The starting design is a 65-residue minibinder with three helices. It rests mainly its first two helices against the target, an anti-sigma factor antagonist from Burkholderiales.

Target sequence: MADPIRVPERVVFANATQVLDTLSGAAGTGAARFDLAACSAFDSSLIAVLLELKRRAGTAGCAVSGASPNVVKLARLYGVDQVLFGSRSDA

Starting binder sequence: SEEEEESEDVKIMMKEGEEMLELVEKGEVENPKLLLGLVEAMLKNPKKVPKKVKELFEKIKEKLS

Computed backbone of the complex, before any changes:
Amino acid sequence: MADPIRVPERVVFANATQVLDTLSGAAGTGAARFDLAACSAFDSSLIAVLLELKRRAGTAGCAVSGASPNVVKLARLYGVDQVLFGSRSDA
Amino acid sequence: SEEEEESEDVKIMMKEGEEMLELVEKGEVENPKLLLGLVEAMLKNPKKVPKKVKELFEKIKEKLS
């Protein structure tokens, strides 16, 4: 089982391209798991990065864990919370 | 006031969209494809998106094209 790839503490528009490149490189070609537990400073670019990682993974799969309630809420505003996190819903 | 109370969700969507538009207008978009993916997600959102949010994201899409 591959170790989860840690998403950086800060993911904002200014660094989103670098973050995407780093995470994509770490993921390689297999099923990847990304851990959002450390990511506490973000804007919509985090959602953009996650969507692109999901698209690049295709059917090989891209699991995302540790998303804070605020991250999930932002993804829900874009209508992509189920795409990114599955059937997760607010409490 | 008579101006409709904006839901917190609408305020967030407008704020995020205005940030993106500012970056595009300043020419500070390194990866337009990344932003376009986000804009397309908002415009395809199955939930009803208020007109003002939709118009903002349509404007961003035009400038990214």

Along the binder's first helix, Asp9, Ile12 and Met13 gather around target Leu77, Glu16 hydrogen-bonds to target Ser44, and Met20 and Leu23 lie against target Phe13. A loop brings Glu30 and Asn31 to target Thr17. On the second helix, Leu34 sits among target Ala16, Leu20, Ala48, Val49 and Glu52, Leu35 meets target Phe13, and Leu38 fits against target Ser44, Ile47, Ala48 and Tyr78. Binder Met42 and, from the third helix, Phe57 also touch that tyrosine.

All structures and outcomes here come from computer prediction, with no assay behind them. Each variant is made from the best binder so far, called the parent, and compared with it.

The first variant combines D9Q and L23W, and the pair is predicted to be harmless. Gln9 touches target Leu77 as the aspartate did. Farther along the first helix, Trp23 keeps the leucine's contact with target Phe13 and extends to Ala14. The larger ring covers more of the target, but the edits bring no net gain and are not kept.

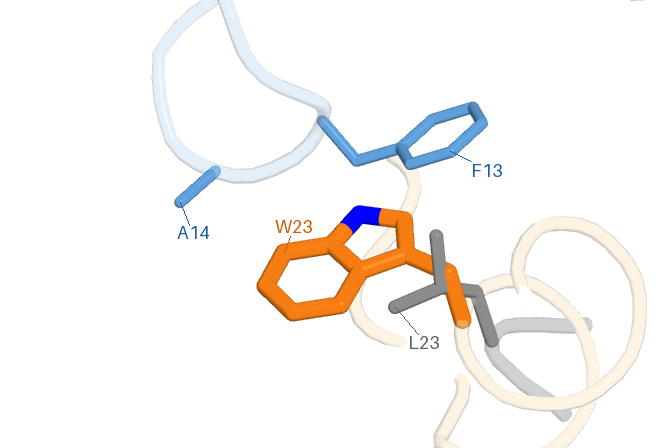
L23W beside target Phe13 and Ala14, with the old side chain in gray, the new one in orange and target residues in blue. Only one of the repeated predictions is pictured each time, with dashes for its possible hydrogen bonds; some don't hold up in repeat predictions, and the text doesn't count them.

E16H with L38H is expected to make a far weaker binder. His16 retains a hydrogen bond to the backbone of target Ser44 and touches Asp43 and Leu74, while His38 has the same target neighbors as the leucine. A polar ring may suit that largely nonpolar site poorly, although the two edits cannot be judged separately here. The parent stays.

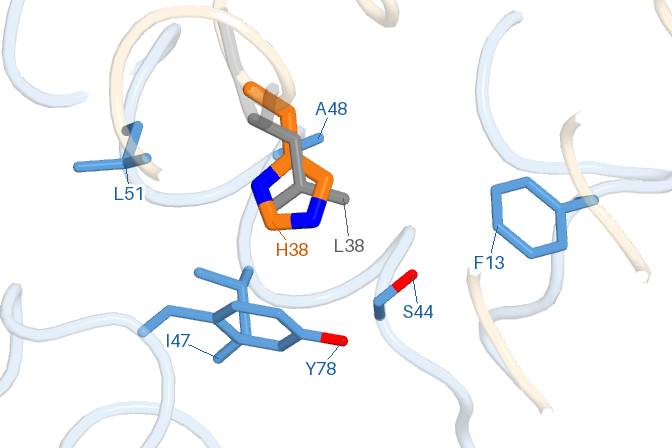
L38H among target Phe13, Ser44, Ile47, Ala48, Leu51 and Tyr78.

Pairing M20F with L38F is strongly disfavored by the calculation. Phe20 still lies against target Phe13, whereas Phe38 gives up target Ser44 and reaches Leu51. Binder Asn45 also loses its hydrogen bond to the backbone of target Leu77, which suggests that the added bulk shifts how the binder sits. Both edits are dropped.

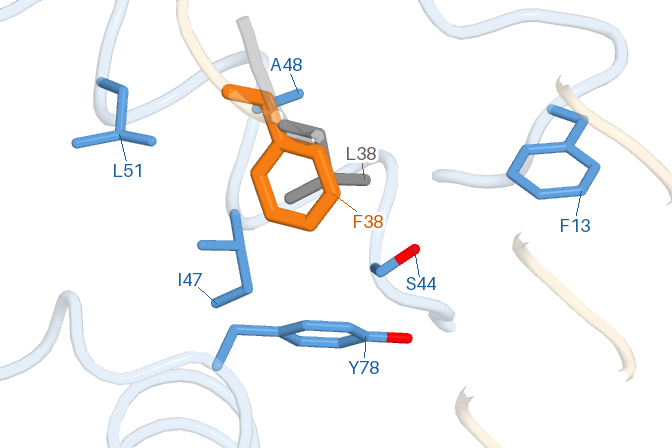
L38F with target Phe13, Ser44, Ile47, Ala48, Leu51 and Tyr78 around it.

The single edit E16R is predicted to boost binding. In place of the glutamate's hydrogen bonds to target Ser44, the arginine makes only glancing contact with target Phe42, Asp43, Ser44, Leu74 and Tyr78. Charge offers a likely explanation, since a positive side chain replaces a negative one near the acidic Asp43. Binder Glu19 also no longer sits close to that aspartate, and binder Met13 gains contact with target Tyr78. This variant becomes the parent.

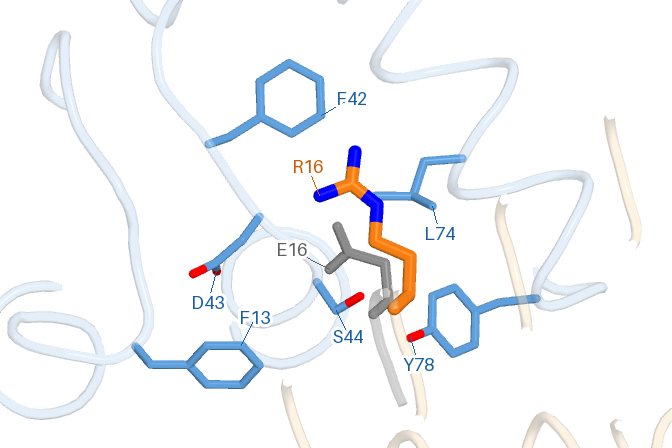
E16R near target Phe13, Phe42, Asp43, Ser44, Leu74 and Tyr78.

L35I, on the second helix, is predicted to be harmful. Isoleucine still meets target Phe13, but binder Leu34 loses target Leu20 and Glu52, and binder Met13 loses target Tyr78. Moving the side chain's branch closer to the backbone may disturb the fit of the surrounding residues, even though size is unchanged. Leu35 is retained.

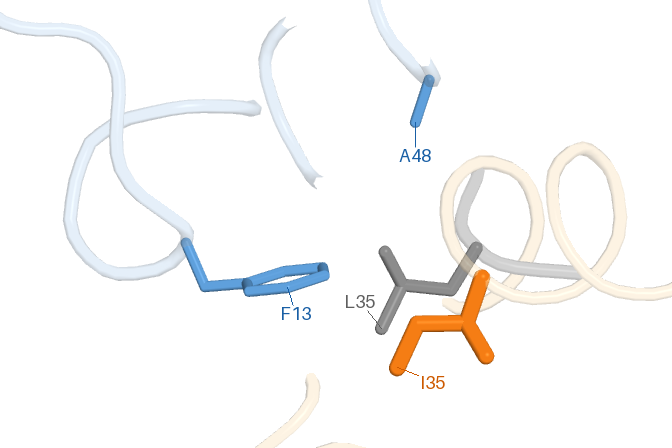
L35I next to target Phe13 and Ala48.

In the loop, N31A is predicted to diminish binding. The parent's asparagine only brushes target Thr17 and Leu20, and alanine keeps just the light touch on Thr17. So small a change in contacts does not readily explain the result, though asparagine may help shape the loop. The edit is discarded.

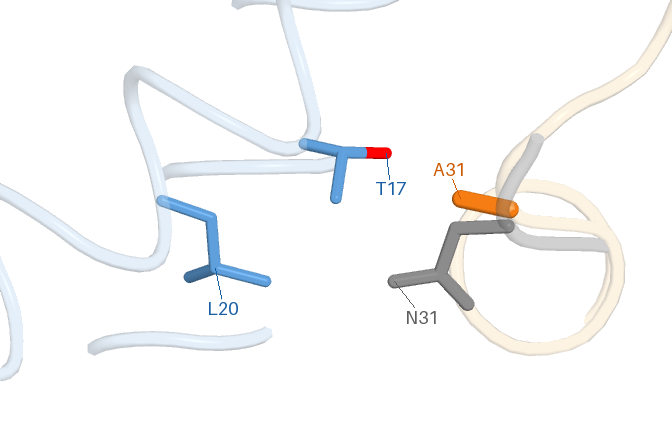
N31A alongside target Thr17 and Leu20.

L38F, now made alone, is expected to give a far weaker binder. Once again the ring trades target Ser44 for Leu51, and here binder Met13 loses target Tyr78. A new hydrogen bond from binder Asn31 to target Thr17 does not compensate. This edit is therefore enough to cause a large predicted loss, probably because the site has too little room for a ring, and the parent keeps Leu38.

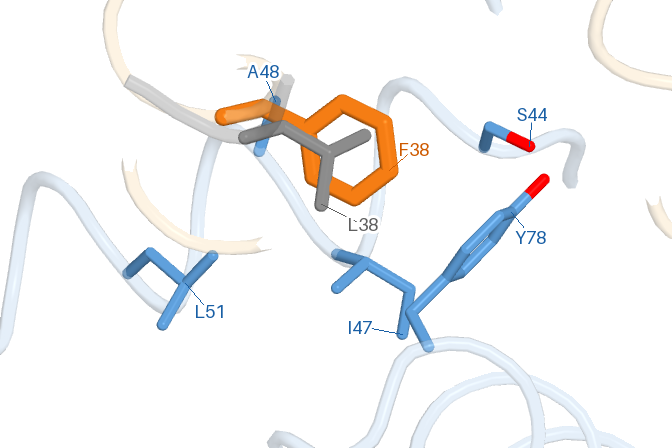
L38F against target Ser44, Ile47, Ala48, Leu51 and Tyr78.

A41I, a turn farther along the second helix, is disfavored by the calculation. Alanine grazes target Leu51, Tyr78 and Val80, and the larger isoleucine makes no firmer contact with them. The contacts leave the loss unexplained, but nearby hydrophobic residues evidently do not guarantee a cavity worth filling. Ala41 stays.

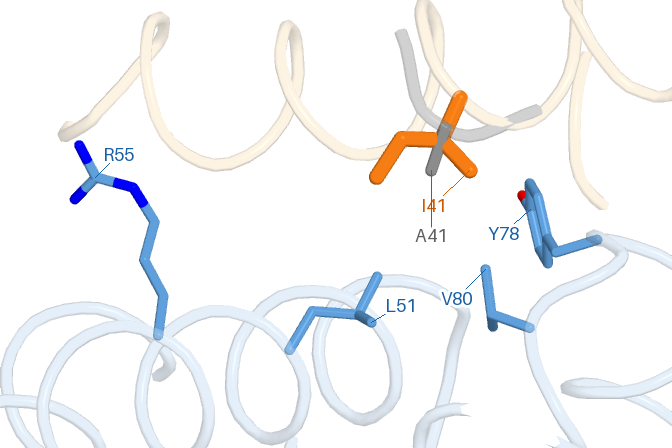
A41I near target Leu51, Arg55, Tyr78 and Val80.

Together, L34Y and M42A are predicted to leave binding about the same. Tyr34 keeps the leucine's contacts with target Ala16, Leu20, Ala48, Val49 and Glu52, and Ala42 still reaches target Tyr78. The backbone of binder Glu30 gains a hydrogen bond to target Thr17. Both positions seem to tolerate a change in size, unless opposing effects cancel. The parent is unchanged.

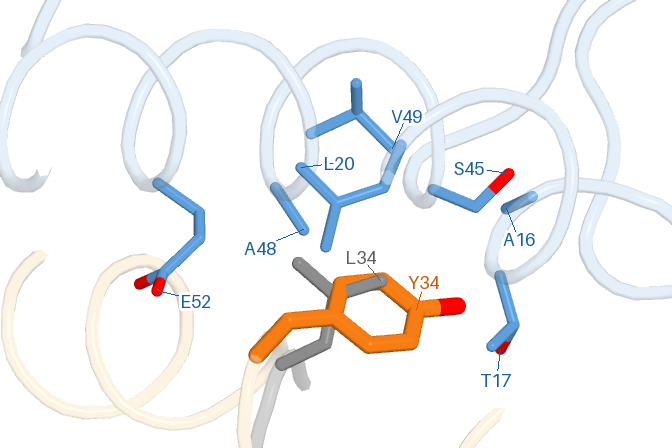
L34Y among target Ala16, Thr17, Leu20, Ser45, Ala48, Val49 and Glu52.

The combination of R16A and L34I is predicted to be harmful. Binder Ala16 only skims target Ser44 and Tyr78, binder Glu19 is again near the like charge of target Asp43, and binder Met13 loses target Leu77 and Tyr78. Ile34 touches target Ala16, Thr17 and Leu20 but lets go of Ala48, Val49 and Glu52. Either edit could account for the loss, and neither is kept.

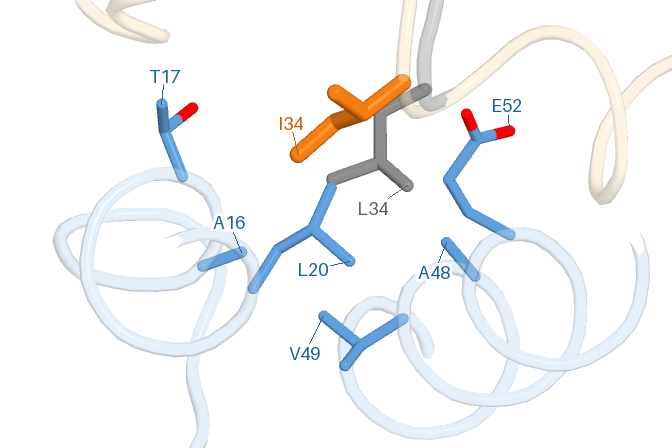
L34I with target Ala16, Thr17, Leu20, Ala48, Val49 and Glu52.

With L38I, the variant is expected to be a weaker binder. Isoleucine meets the same target residues as leucine, namely Ser44, Ile47, Ala48 and Tyr78, yet binder Met13 loses target Tyr78 and binder Leu34 loses target Leu20. Since the two side chains are isomers, this site appears to select for shape as well as hydrophobicity. Leucine remains.

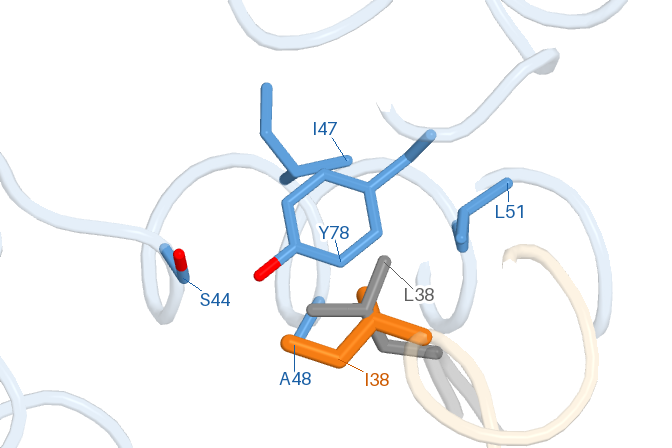
L38I beside target Ser44, Ile47, Ala48, Leu51 and Tyr78.

L34Q and F57W together are predicted to diminish binding sharply. In the parent, Leu34 covers the patch around target Leu20 and Val49, and Phe57 touches target Tyr78. The variant cannot be placed reliably on the target, so its contacts are unknown. A polar amide on a mostly nonpolar patch is a plausible cause, as is the bulk of tryptophan. Both edits are set aside.

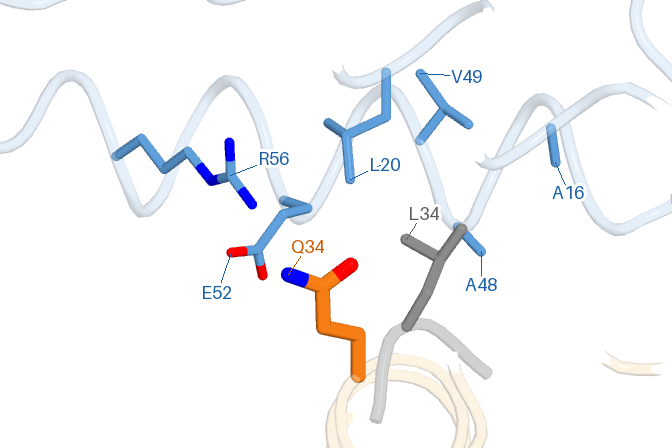
L34Q, with the variant overlaid on the parent's pose, near target Ala16, Leu20, Ala48, Val49, Glu52 and Arg56.

A variant carrying I12W and L34S is heavily disfavored by the calculation. The edits replace an isoleucine beside target Leu77 and the leucine that spans target Ala16, Leu20 and Val49, and again no dependable bound arrangement emerges. The recurrence suggests that position 34 needs substantial nonpolar surface, although Trp12 may contribute to the loss. The parent stands.

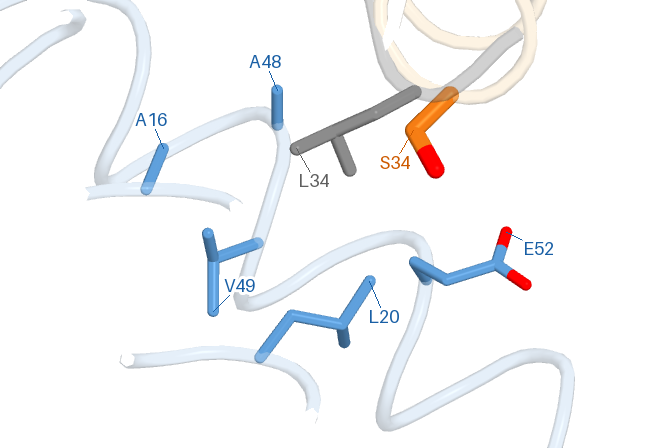
L34S, with the variant superimposed on the parent's pose, beside target Ala16, Leu20, Ala48, Val49 and Glu52.

D9E plus L23G is predicted to be harmful. Glu9 preserves both the negative charge and the contact with target Leu77, whereas Gly23 has no side chain to lay against target Phe13. Glycine also tends to destabilize helices, making it the likelier cause, though it is not tested alone. Neither edit goes forward.

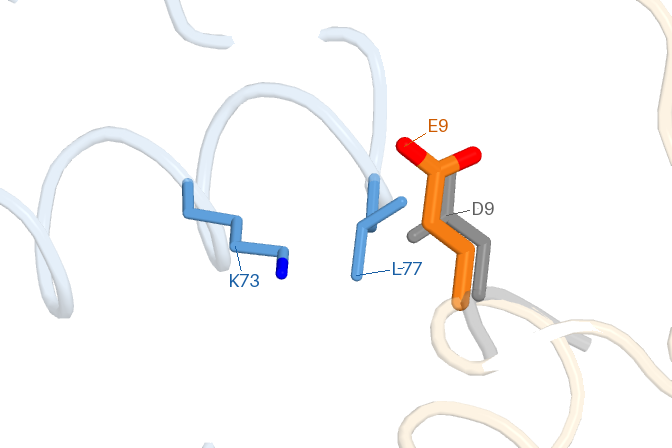
D9E next to target Lys73 and Leu77.

L23Y with E30D is expected to make a stronger binder. Tyr23 rests on target Phe13 and adds Ala14, while Asp30 settles against target Thr17 and hydrogen-bonds to it, where the glutamate made only light contact. Either change could help. Tryptophan at position 23 also reached target Ala14 in a variant with no net gain, so that contact alone is an incomplete explanation. Both edits join E16R in the new parent.

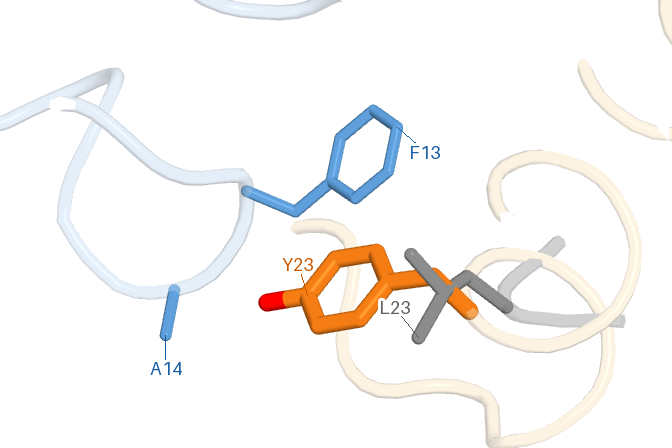
L23Y against target Phe13 and Ala14.

On this parent, L35Y is predicted to diminish binding. The tyrosine keeps target Phe13 and adds Ser45 and Ala48, but binder Tyr23 loses target Ala14 and binder Leu34 loses target Ala16. As with isoleucine here, a different shape seems to unsettle neighboring contacts, so Leu35 is kept.

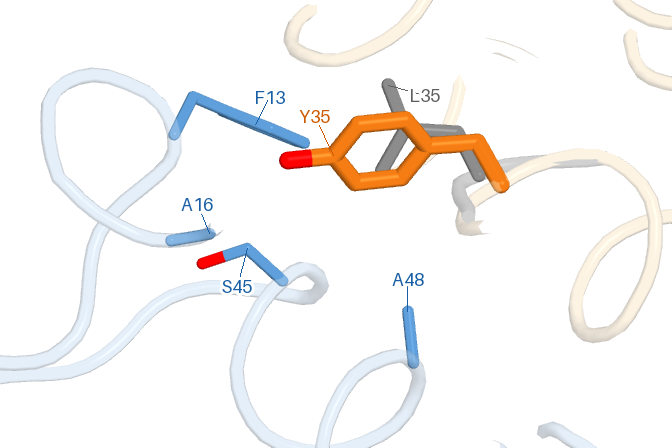
L35Y among target Phe13, Ala16, Ser45 and Ala48.

M42I is predicted to be harmless. Isoleucine touches target Tyr78 just as methionine does, and as alanine did earlier, suggesting that this position accepts several nonpolar shapes. With no gain, the parent retains Met42.

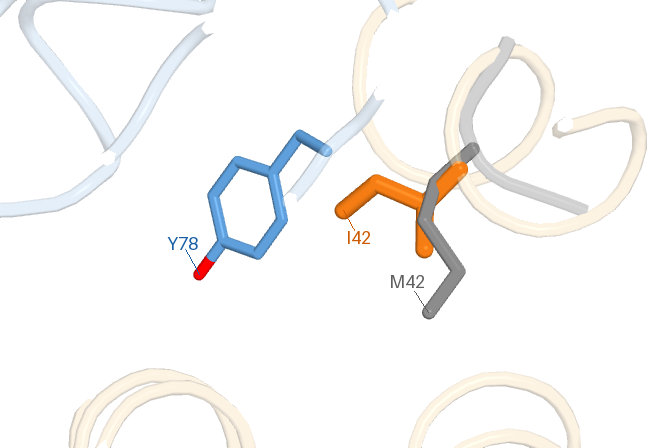
M42I beside target Tyr78.

K15R, on the first helix, is neutral in the calculation. Neither lysine nor arginine makes lasting contact with the target, and the positive charge is conserved, so the interface has little reason to respond. The edit is not adopted.

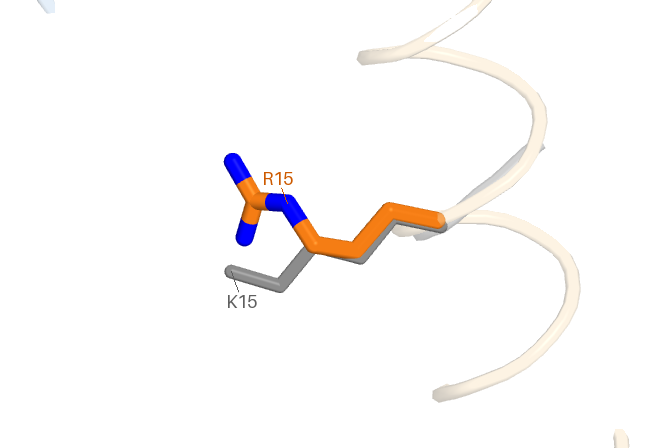
K15R, with no target residue close enough to be drawn.

Combining K15R with D30K is expected to leave binding essentially unchanged. Arg15 again has no stable contact, while Lys30 loses the hydrogen bond to target Thr17 and merely brushes that residue. Because K15R alone is neutral, the aspartate's bond and charge appear dispensable. This points toward Tyr23 as the source of the earlier gain, without isolating it. The parent is retained.

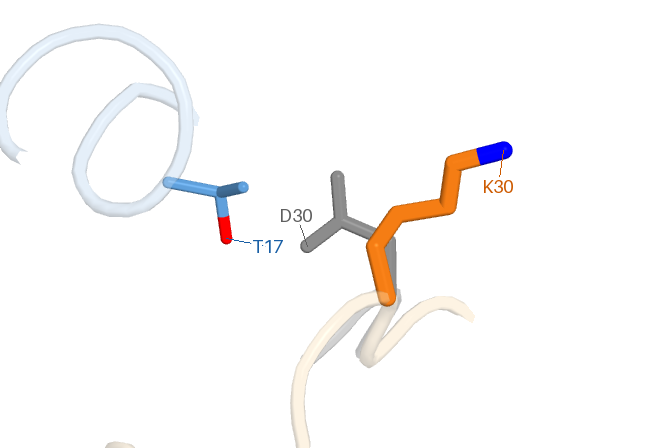
D30K near target Thr17.

The best design overall carries E16R, L23Y and E30D. It is predicted to be a far stronger binder than the starting design, and its interface is modelled with confidence.

Final binder sequence: SEEEEESEDVKIMMKRGEEMLEYVEKGEVDNPKLLLGLVEAMLKNPKKVPKKVKELFEKIKEKLS

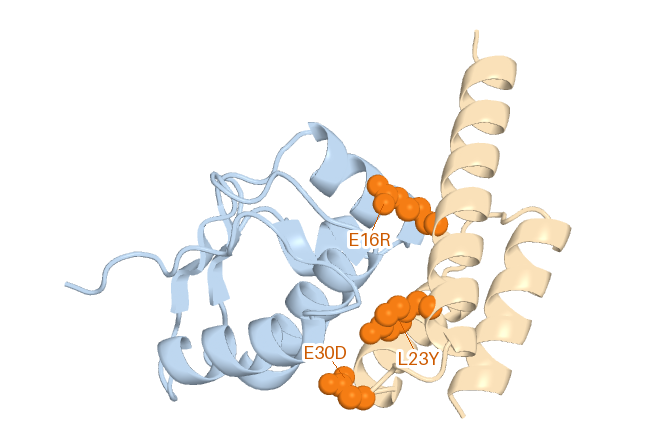
The whole final complex, with the target in pale blue, the binder in pale orange and the side chains that differ from the start as orange spheres.

For this target, the predictions favor an interface built around the leucines of the binder's second helix. Leu38, against target Ser44, Ile47, Ala48 and Tyr78, is preferred to isoleucine and greatly preferred to phenylalanine. Leu35, against target Phe13, is preferred to both isoleucine and tyrosine. Position 34 seems to need enough nonpolar surface to reach from target Ala16 and Leu20 to Ala48 and Val49, which leucine supplies and tyrosine apparently can too.

On the first helix, the predictions favor arginine over glutamate at position 16, near target Asp43. They also favor a substantial side chain at position 23 against target Phe13, with tyrosine in the best design. That design keeps Asp9, Ile12 and Met13 around target Leu77, with a salt bridge from Asp9 to target Lys73, and places Met42 and Phe57 against target Tyr78. Binder Asn31 and Ala41 are worth preserving despite their modest contacts, while positions 15, 30 and 42 allow some variation.

The changes to avoid are rings at binder positions 35 and 38, branching near the backbone at 35, 38 and 41, and negative charge close to target Asp43. On the less direct evidence of paired edits, the predictions also disfavor glutamine or serine at position 34 and glycine at position 23.